# Supplementary Note: Stepwise Mutation of a 67-Residue Minibinder Against an RNA 2',3'-Cyclic Phosphodiesterase

The target is an RNA 2',3'-cyclic phosphodiesterase from Bacillota; the chain shown may be a single domain of it.

Target sequence: MRLFISIQFPAPMIKALEAFQSRLKASSVEGYFAVWENLHLTLAFIGDYGAPDAVMDVIESVPFEPMTMKLHGMGNFGELYWAGIEQNAGLENYVKRLRRALVEHKIPYDRKRFYPHITVVRKAIFHGRTILPEVEPPQGEMVIEHISLMRSERGKHGMIYTEIGRT

The site considered here mixes nonpolar and charged surface. Phe45, Phe77, Leu80, Trp82, Tyr115, Ile131 and Met159 of the target offer greasy or aromatic side chains. Around them lie many basic residues, including Arg2, Lys112, Arg113, Lys123 and Arg129, with Glu92 as an acidic exception. Thr42, His117 and Thr119 belong to the two His-X-Thr motifs that mark the active site in this enzyme family.

The binder is a small helical protein with an acidic C-terminal tail.

Starting binder sequence: DEDAEIQAENPLAFLEANKEGDPEALAAFRRIYARFRRTGDSRQFRRDYKRLLKEHILPEDEVDDDQ

Modelled complex:
């Protein structure tokens, strides 16, 4: 079972991100625009792992205080366009504690530096290049109240993400 | 046009602007950029940079979830 730990978004956040996707489309960006169901912020990617209940126990063992998260800016990693998040020390500290707990319970995860981003377009091309157009970044905020455990599956028409637990 | 494309995708400015960027990613970028400056091979640079992102920046789910 392919697993990741994420923050899922309420409708106002989804609307802000969809408006951003619309501005990108209006600027002639081509690519695979994330469907609204797949918009999320990954906190830790575990990959294939046989004990999802053990992962959920770890998540529940790590204290989380609700906090505000704000959309801030935009960027790209090559062909991957994303919306950014305002720097948030509380979230960064939570992710550090979460990762430590995963290590302590011998649950492997992708150890690359946590760089929060919300993927909105994949294989993006703008004027035959992967450069980011000059559009207004999305604006919005939410209170993070829950941490979700997600299952990832490749479906017939793209990735299918299923929430299998939440705090 | 190639120079503008490389500048628009210049990841050194991105990585350096990221104050807490991965030192291994920066070192890898410097190597592939130096090669590009010697050879002028922009197609090879774009391939090398995509590999750098996969190895050092992108979570594994972003690499595999391109559909």
């Amino acid at each position: 079972m392919r697993l990741f730990i994420s923050i899922q978004f309420p409708a106002p956040m989804i609307k802000a991100l969809e408006a951003f996707q619309s501005r990108l489309k209006a600027s002639s960006v081509e690519g695979y625009f994330a469907v609204w169901e797949n918009l999320h912020l990954t906190l830790a990617f575990i990959g294939d792992y046989g004990a999802p209940d053990a992962v959920m126990d770890v998540i529940e063992s790590v204290p989380f205080e609700p906090m505000t998260m704000k959309l801030h800016g935009m960027g790209n990693f090559g062909e991957l366009y994303w919306a950014g998040i305002e720097q948030n020390a509380g979230l960064e500290n939570y992710v550090k504690r979460l990762r430590r707990a995963l290590v302590e319970h011998k649950i492997p995860y992708d150890r690359k530096r946590f760089y929060p981003h919300i993927t909105v377009v994949r294989k993006a091309i703008f004027h035959g290049r992967t450069i980011l157009p000059e559009v207004e970044p999305p604006q919005g905020e939410m209170v993070i109240e829950h941490i979700s455990l997600m299952r990832s599956e490749r479906g017939k028409h793209g990735m299918i993400y299923t929430e299998i637990g939440r705090t | 046009d190639e120079d503008a494309e490389i500048q628009a995708e210049n990841p050194l400015a991105f990585l350096e602007a990221n104050k807490e960027g991965d030192p291994e990613a920066l070192a890898a970028f410097r190597r592939i950029y130096a090669r590009f400056r010697r050879t002028g091979d922009s197609r090879q640079f774009r391939r090398d940079y995509k590999r750098l992102l996969k190895e050092h920046i992108l979570p594994e789910d972003e690499v595999d979830d391109d559909q």

All structures and outcomes below are computed, not measured: each mutation is judged by modelling the complex and rating the predicted interface. Each step is compared with the parent sequence, meaning the best-ranked design so far. The starting design has no reliably predicted placement on the target, so its contacts cannot be listed.

## 1. Asn18His and Arg43Ala

Asn18 of the binder lies in the loop after helix 1, and Arg43 lies in helix 3. The first mutation exchanges a polar side chain for an aromatic one that can also form hydrogen bonds; the second removes a positive charge. What either original residue touches is unknown.

The double mutant ranks level with the parent sequence, which is retained. Its placement is also unreliable, so no contact explains the result.

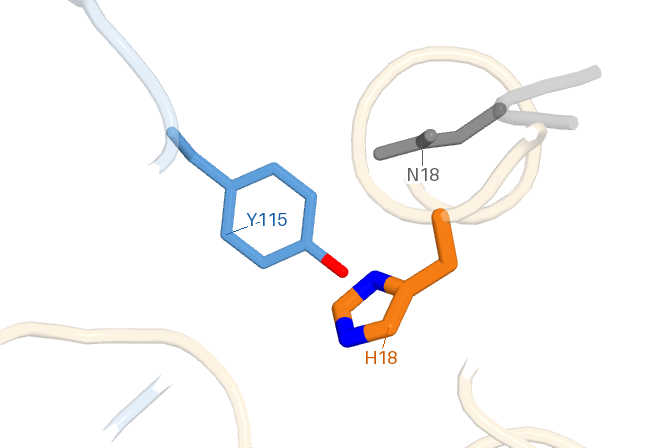
Close-up of the binder mutation Asn18His, with the old side chain in gray, the new one in orange and target residue Tyr115 in blue. These views use one predicted model apiece and draw its polar contacts as dashes; the discussion ignores those that don't recur across predictions.

## 2. Gly21Ala and Glu62Ile

Gly21 sits in the same loop as Asn18, while Glu62 belongs to the C-terminal tail. One mutation adds a methyl group; the other replaces an acidic side chain with a branched nonpolar one. The parent contacts remain undefined.

This pair ranks lower, and neither mutation is kept. Losing a negative charge may be unhelpful near so basic a site, but the two changes are not separated and no dependable contacts support the idea.

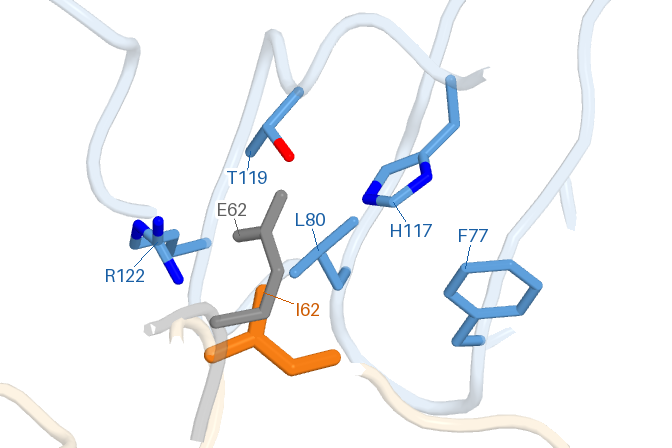
Close-up of the binder mutation Glu62Ile, with target residues Phe77, Leu80, His117, Thr119 and Arg122.

## 3. Asp1Gln and Glu62Val

Asp1 is the first residue of the binder, and Glu62 is again the tail position. Both mutations remove an acidic group, leaving a neutral polar side chain at position 1 and a small nonpolar one at position 62. No parent contacts can be assigned.

The double mutant is expected to be a weaker binder, and the parent sequence stands. The loss of two negative charges is a possible cause, though the model gives no trustworthy contacts to test it.

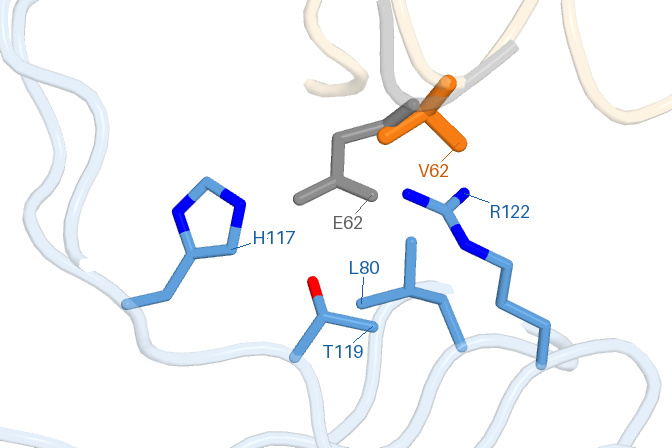
Close-up of the binder mutation Glu62Val, with target residues Leu80, His117, Thr119 and Arg122.

## 4. Pro11Phe

Pro11 lies in helix 1. The mutation puts a large aromatic ring where a compact proline had been, and the proline's own contacts are unknown.

Predicted affinity rises sharply, and Phe11 is carried forward in the new parent sequence. The complex now has a placement clear enough to read, with Phe11 resting against Phe77 of the target. A likely reason is the larger nonpolar surface that the ring offers to another aromatic side chain.

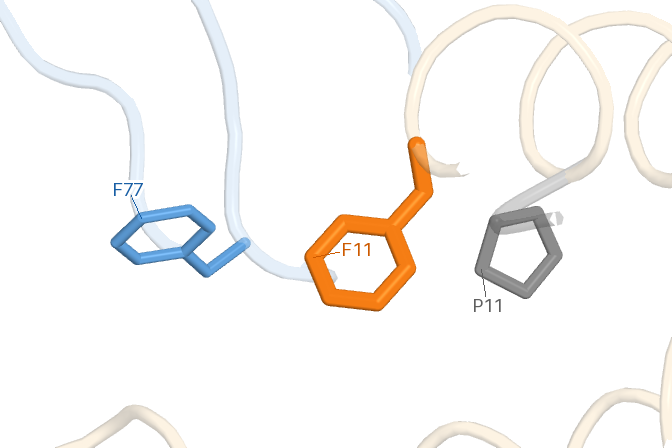
Close-up of the binder mutation Pro11Phe, with target residue Phe77.

## 5. Gln7Asp

Gln7 is one helical turn before Phe11. In the parent sequence it hydrogen-bonds to Thr130 and lies against Ile131 of the target. The mutation gives a shorter, negatively charged side chain.

The mutant underperforms the parent sequence in silico and is set aside. Asp7 hydrogen-bonds to both Asn76 and Thr130, and the binder's Asp3 gains a salt bridge with Arg129, yet the contact with Ile131 disappears. The lost nonpolar contact may outweigh the polar gains.

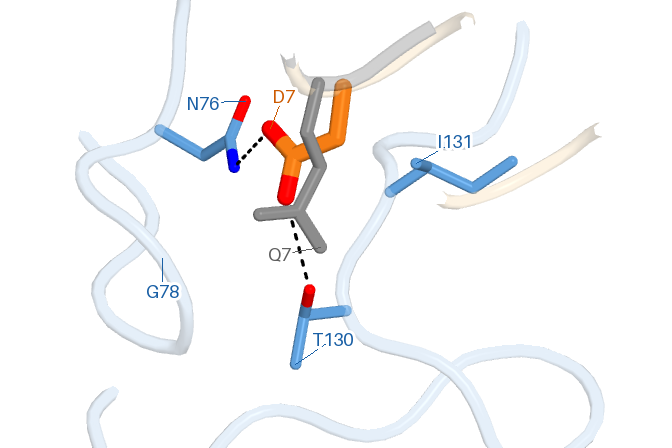
Close-up of the binder mutation Gln7Asp, with target residues Asn76, Gly78, Thr130 and Ile131.

## 6. Phe11Met

Phe11 in helix 1 covers Phe77 of the target. Methionine is also nonpolar, but flexible and without a ring.

The change is computed to be neutral, so the parent sequence keeps Phe11. Met11 still lies against Phe77, which suggests that a sizeable nonpolar side chain matters more here than aromaticity.

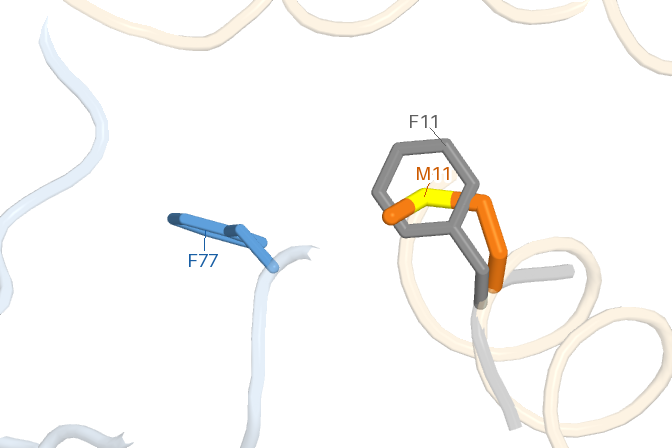
Close-up of the binder mutation Phe11Met, with target residue Phe77.

## 7. Asp64Gln and Asp66Trp

Both residues are in the C-terminal tail. In the parent sequence Asp64 makes only slight contact with Lys123 of the target, whereas Asp66 forms a salt bridge with it. The mutations replace two acids with a neutral polar residue and a large aromatic one.

The double mutant ranks about even with the parent sequence, which remains unchanged. Gln64 now hydrogen-bonds to Arg2, and Trp66 lightly meets Glu79 and Lys123. Elsewhere in the binder, Asp65 forms a salt bridge with Arg2, Pro59 reaches His117 and Glu60 reaches Asp110. These gains may offset the lost salt bridge with Lys123.

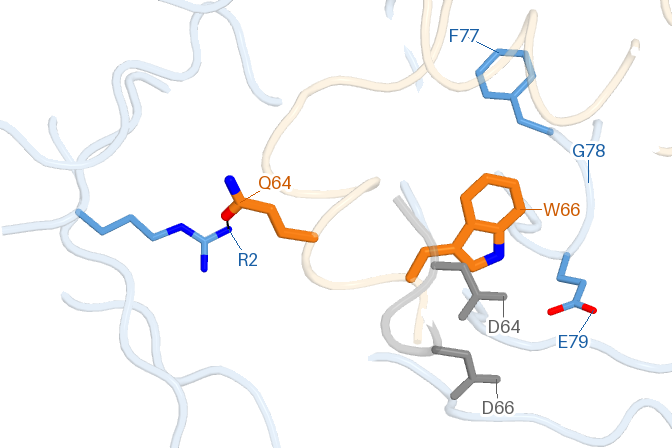
Close-up of the binder mutations Asp66Trp and Asp64Gln, with target residues Arg2, Phe77, Gly78 and Glu79 and the old binder laid onto the new pose.

## 8. Phe11Arg

Position 11 is varied again, starting from the Phe11 that rests on Phe77 of the target. Arginine is long and positively charged.

The mutant ranks far lower, and Phe11 stays. The predicted placement is no longer dependable, so no contacts can be given for Arg11. The charge is probably a poor match for the nonpolar face of Phe77, where both phenylalanine and methionine are accommodated.

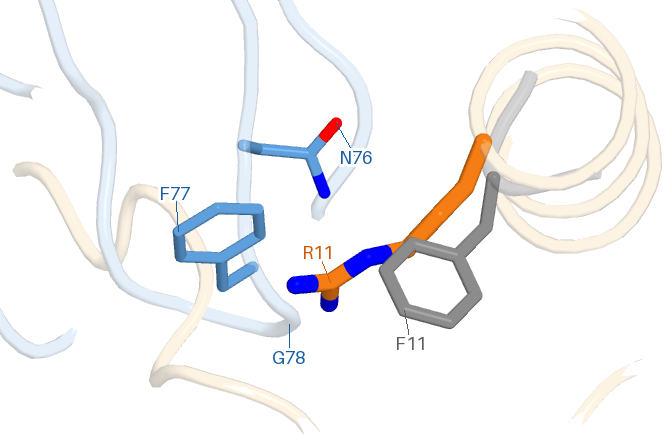
Close-up of the binder mutation Phe11Arg laid onto the earlier design's pose, with target residues Asn76, Phe77 and Gly78.

## 9. Leu58Trp and Asp64Thr

Leu58 sits where helix 3 gives way to the tail. Its side chain lies against Phe77 of the target, and its backbone hydrogen-bonds to Lys112. Asp64 has only its slight contact with Lys123. The mutations bring in a bulky indole and a small, uncharged polar side chain.

Together they are computed to be strongly unfavorable, and the parent sequence persists. This happens despite new contacts: Trp58 touches Phe77, Glu79 and Leu80, hydrogen-bonds to the backbone of Phe77 and keeps the backbone bond to Lys112, while Thr64 hydrogen-bonds to Arg2. Lys50 and Asp65 of the binder also gain salt bridges, with Glu79 and Arg2 respectively, and Pro59 meets His117. However, Phe11 loses Phe77 and Glu62 loses His117. The bulk of tryptophan may disturb neighboring contacts, but the pair does not isolate its effect.

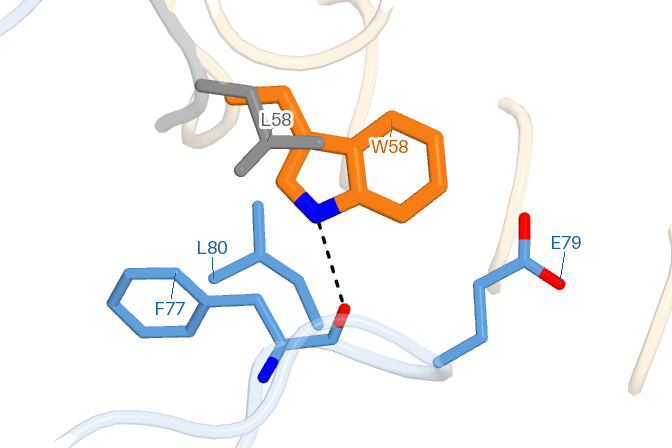
Close-up of the binder mutation Leu58Trp, with target residues Phe77, Glu79 and Leu80.

## 10. Leu58Tyr

Leu58 is now changed alone. The parent leucine has the same contact with Phe77 and the same backbone hydrogen bond to Lys112. Tyrosine is larger, aromatic and carries a hydroxyl group.

The single mutant is expected to be a much weaker binder, and Leu58 is retained. Tyr58 reaches both Phe77 and Leu80, hydrogen-bonds to the backbone of Phe77 and preserves the bond to Lys112. Meanwhile, Gln7 loses Ile131 and Glu62 loses His117. As with tryptophan, the larger side chain may gain local contacts at the expense of the wider fit.

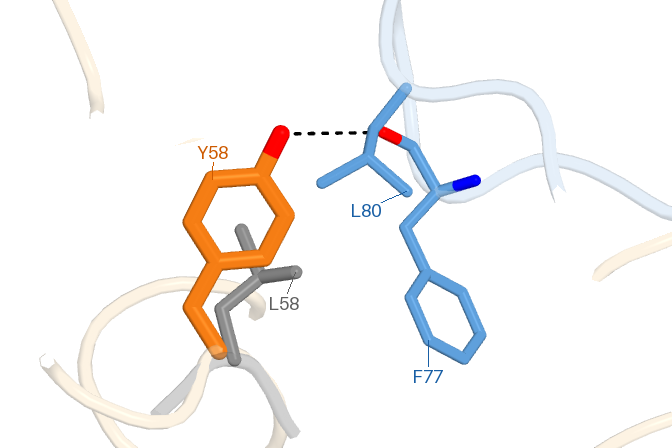
Close-up of the binder mutation Leu58Tyr, with target residues Phe77 and Leu80.

## 11. Tyr49Pro

Tyr49 lies within helix 3. Its side chain sits against Gly78 of the target and hydrogen-bonds to that residue's backbone. Proline has neither the ring nor the hydroxyl group.

The mutant falls far below the parent sequence, which is kept. No reliable placement remains from which to read new contacts. Proline tends to disrupt helices, so the damage may come from the fold as well as from the lost tyrosine contacts.

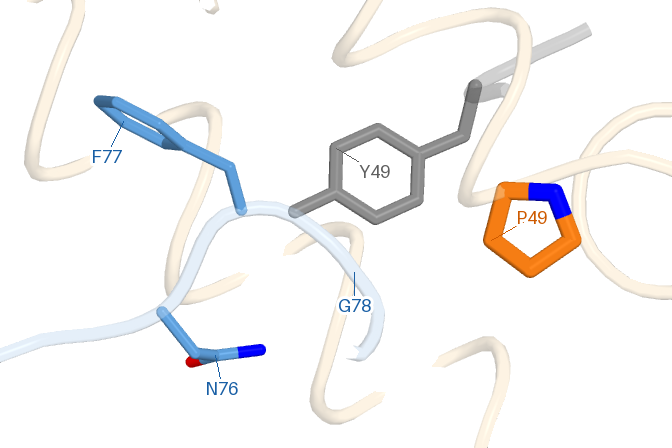
Close-up of the binder mutation Tyr49Pro laid onto the earlier design's pose, with target residues Asn76, Phe77 and Gly78.

## 12. Gln7Asp and Pro59Asp

Gln7 in helix 1 bonds to Thr130 and lies against Ile131, as before. Pro59, at the start of the tail, has slight contacts with Phe45, Asp110, Lys112 and His117 of the target. Both positions become aspartate.

The pair outperforms the parent sequence in silico, and both mutations are carried forward. Asp7 hydrogen-bonds to Asn76, and Asp59 lies against Phe45. The binder's Asp61 gains a salt bridge with Arg2 and a backbone hydrogen bond to Arg122; the backbone of Lys54 bonds to Lys112, while that of Glu60 releases Asp110. Since Gln7Asp alone ranks lower in step 5, the benefit probably depends on Pro59Asp, either by itself or in combination.

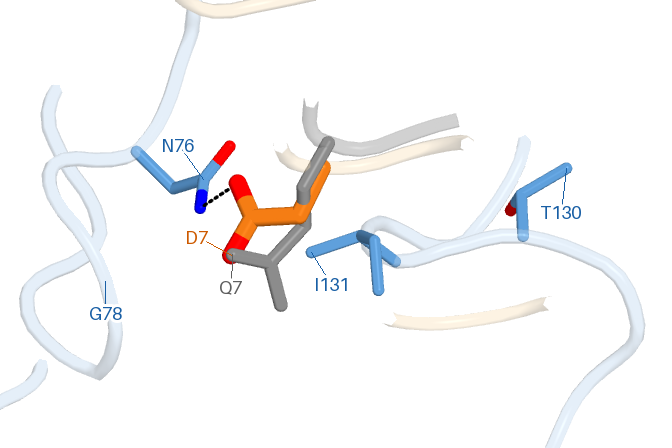
Close-up of the binder mutation Gln7Asp, with target residues Asn76, Gly78, Thr130 and Ile131.

## 13. Glu55Arg

Glu55 is near the end of helix 3 and has only marginal contact with Lys112 of the target. The mutation reverses its charge.

Predicted affinity is essentially unchanged, and the parent sequence keeps Glu55. Arg55 meets Lys112 just as lightly, while Asp66 gains a salt bridge with Lys123. The weak contact at position 55 may explain why even a charge reversal matters little.

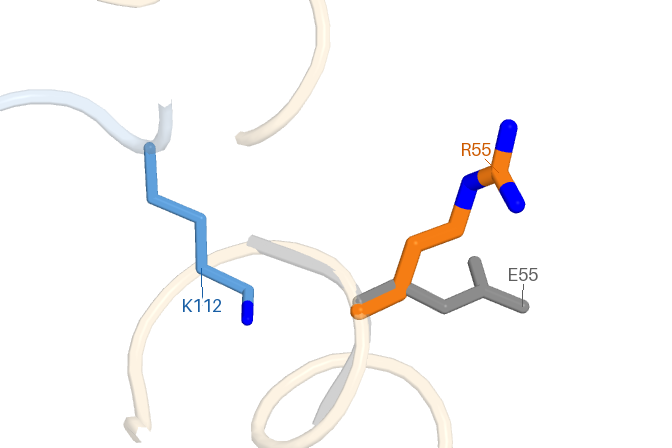
Close-up of the binder mutation Glu55Arg, with target residue Lys112.

## 14. Asp7Leu

Asp7 in helix 1 hydrogen-bonds to Asn76 of the target. Leucine removes both the charge and the hydrogen-bonding side chain, leaving a medium-sized nonpolar group.

The mutant is expected to be a stronger binder, and Leu7 enters the parent sequence. Its own contacts, with Asn76, Gly78 and Thr130, are slight. Elsewhere, Leu15 of the binder now lies against Tyr115, and Glu20 comes up against Glu92 despite their like charges. A nonpolar side chain may suit this edge better than a charged one, though the modest contacts of Leu7 do not fully account for the gain.

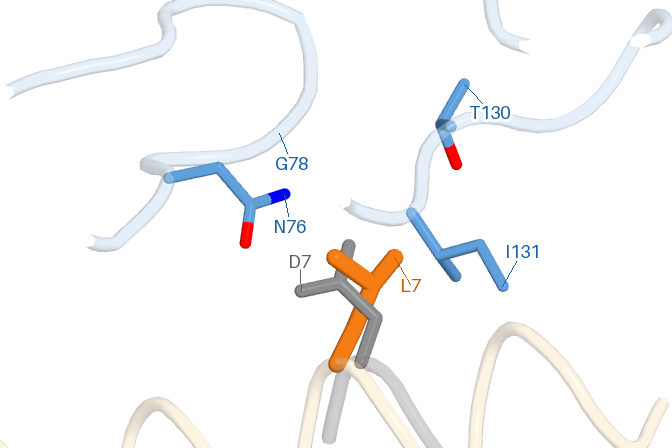
Close-up of the binder mutation Asp7Leu, with target residues Asn76, Gly78, Thr130 and Ile131.

## 15. Leu7Ala

Leu7 has its slight contacts with Asn76, Gly78 and Thr130. Alanine is also nonpolar, but much smaller.

This mutation ranks lower, so Leu7 stays. Ala7 grazes Thr130 and Ile131. Asp65 gains a salt bridge with Arg122, but Asp3 loses its contact with Ile131 and Leu15 loses Tyr115; Glu20 also moves away from Glu92. The smaller side chain probably covers too little nonpolar surface.

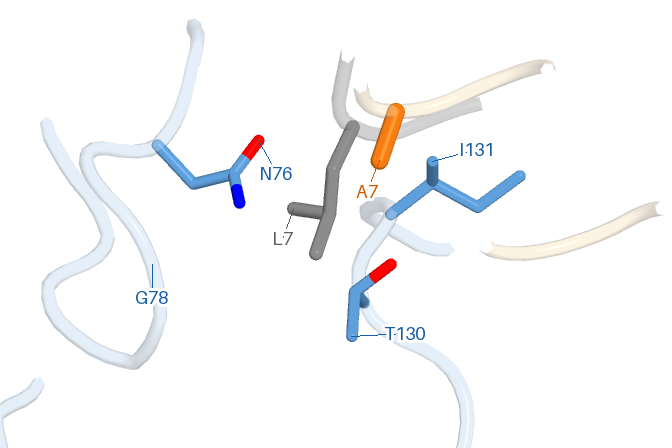
Close-up of the binder mutation Leu7Ala, with target residues Asn76, Gly78, Thr130 and Ile131.

## 16. Leu58Tyr

The mutation of step 10 is examined in the newer parent sequence, which carries Leu7 and Asp59. Leu58 still lies against Phe77 and makes its backbone hydrogen bond to Lys112.

Tyrosine is again computed to be highly unfavorable, and Leu58 remains. Tyr58 reaches Phe77 and Leu80, bonds to the backbone of Phe77 and keeps the Lys112 bond. Leu7 gains contact with Thr130 and Ile131, and Asp64 forms a salt bridge with Arg2. Against this, Leu15 loses Tyr115, and Glu20 loses both Glu92 and its salt bridge with Lys96. The added size and polarity again seem to suit this position poorly.

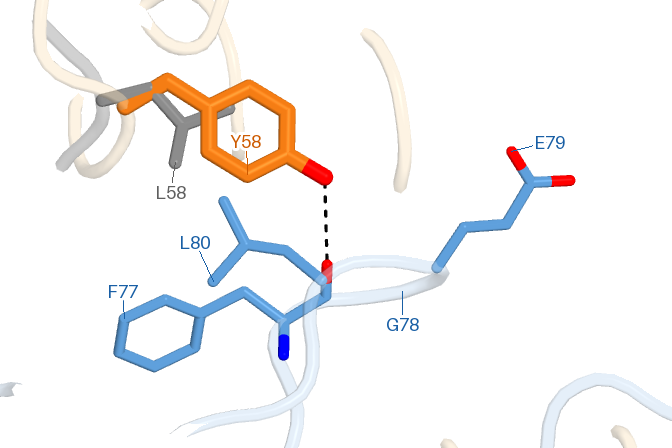
Close-up of the binder mutation Leu58Tyr, with target residues Phe77, Gly78, Glu79 and Leu80.

## Best-ranked sequence

The best design overall is the one reached in step 14. It differs from the start by Gln7Leu, Pro11Phe and Pro59Asp, ranks far higher and has a confidently predicted interface.

Final binder sequence: DEDAEILAENFLAFLEANKEGDPEALAAFRRIYARFRRTGDSRQFRRDYKRLLKEHILDEDEVDDDQ

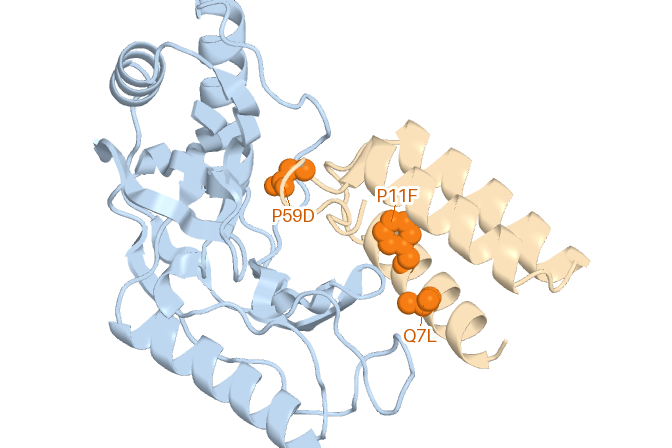
The whole final complex, with the target in pale blue, the binder in pale orange and the side chains that differ from the start shown as orange spheres.

## What this target wants from a binder

The predictions favor a nonpolar center built around Phe77 of the target. In the final model, Phe11, Phe14, Leu53, Ile57 and Leu58 of the binder all meet it, and Phe14 also reaches Trp82 and Tyr115. Position 11 favors a large nonpolar side chain: phenylalanine and methionine rank alike, while arginine is strongly disfavored. Position 58 favors leucine. Tyrosine fails there in two backgrounds, and tryptophan also fails, although only alongside Asp64Thr. New contacts made by a larger residue are therefore no guarantee of a better predicted interface.

Position 7 favors leucine over both alanine and aspartate, though leucine and the original glutamine are never compared directly in the same background. Tyr49 merits keeping for its contacts with Gly78, and proline is best avoided at that helical position.

Around this center, the basic target surface appears to suit acidic side chains. Asp3 pairs with Arg129, Glu20 with Lys96 and Asp61 with Arg2, while Glu62 hydrogen-bonds to His117 and Thr119. Replacing Glu62 with isoleucine or valine accompanies lower rankings, but always with a second mutation and without a reliable placement. Asp59 is favored in combination with a change at position 7; its separate effect remains untested. Position 55, with its marginal contact, appears tolerant of either charge.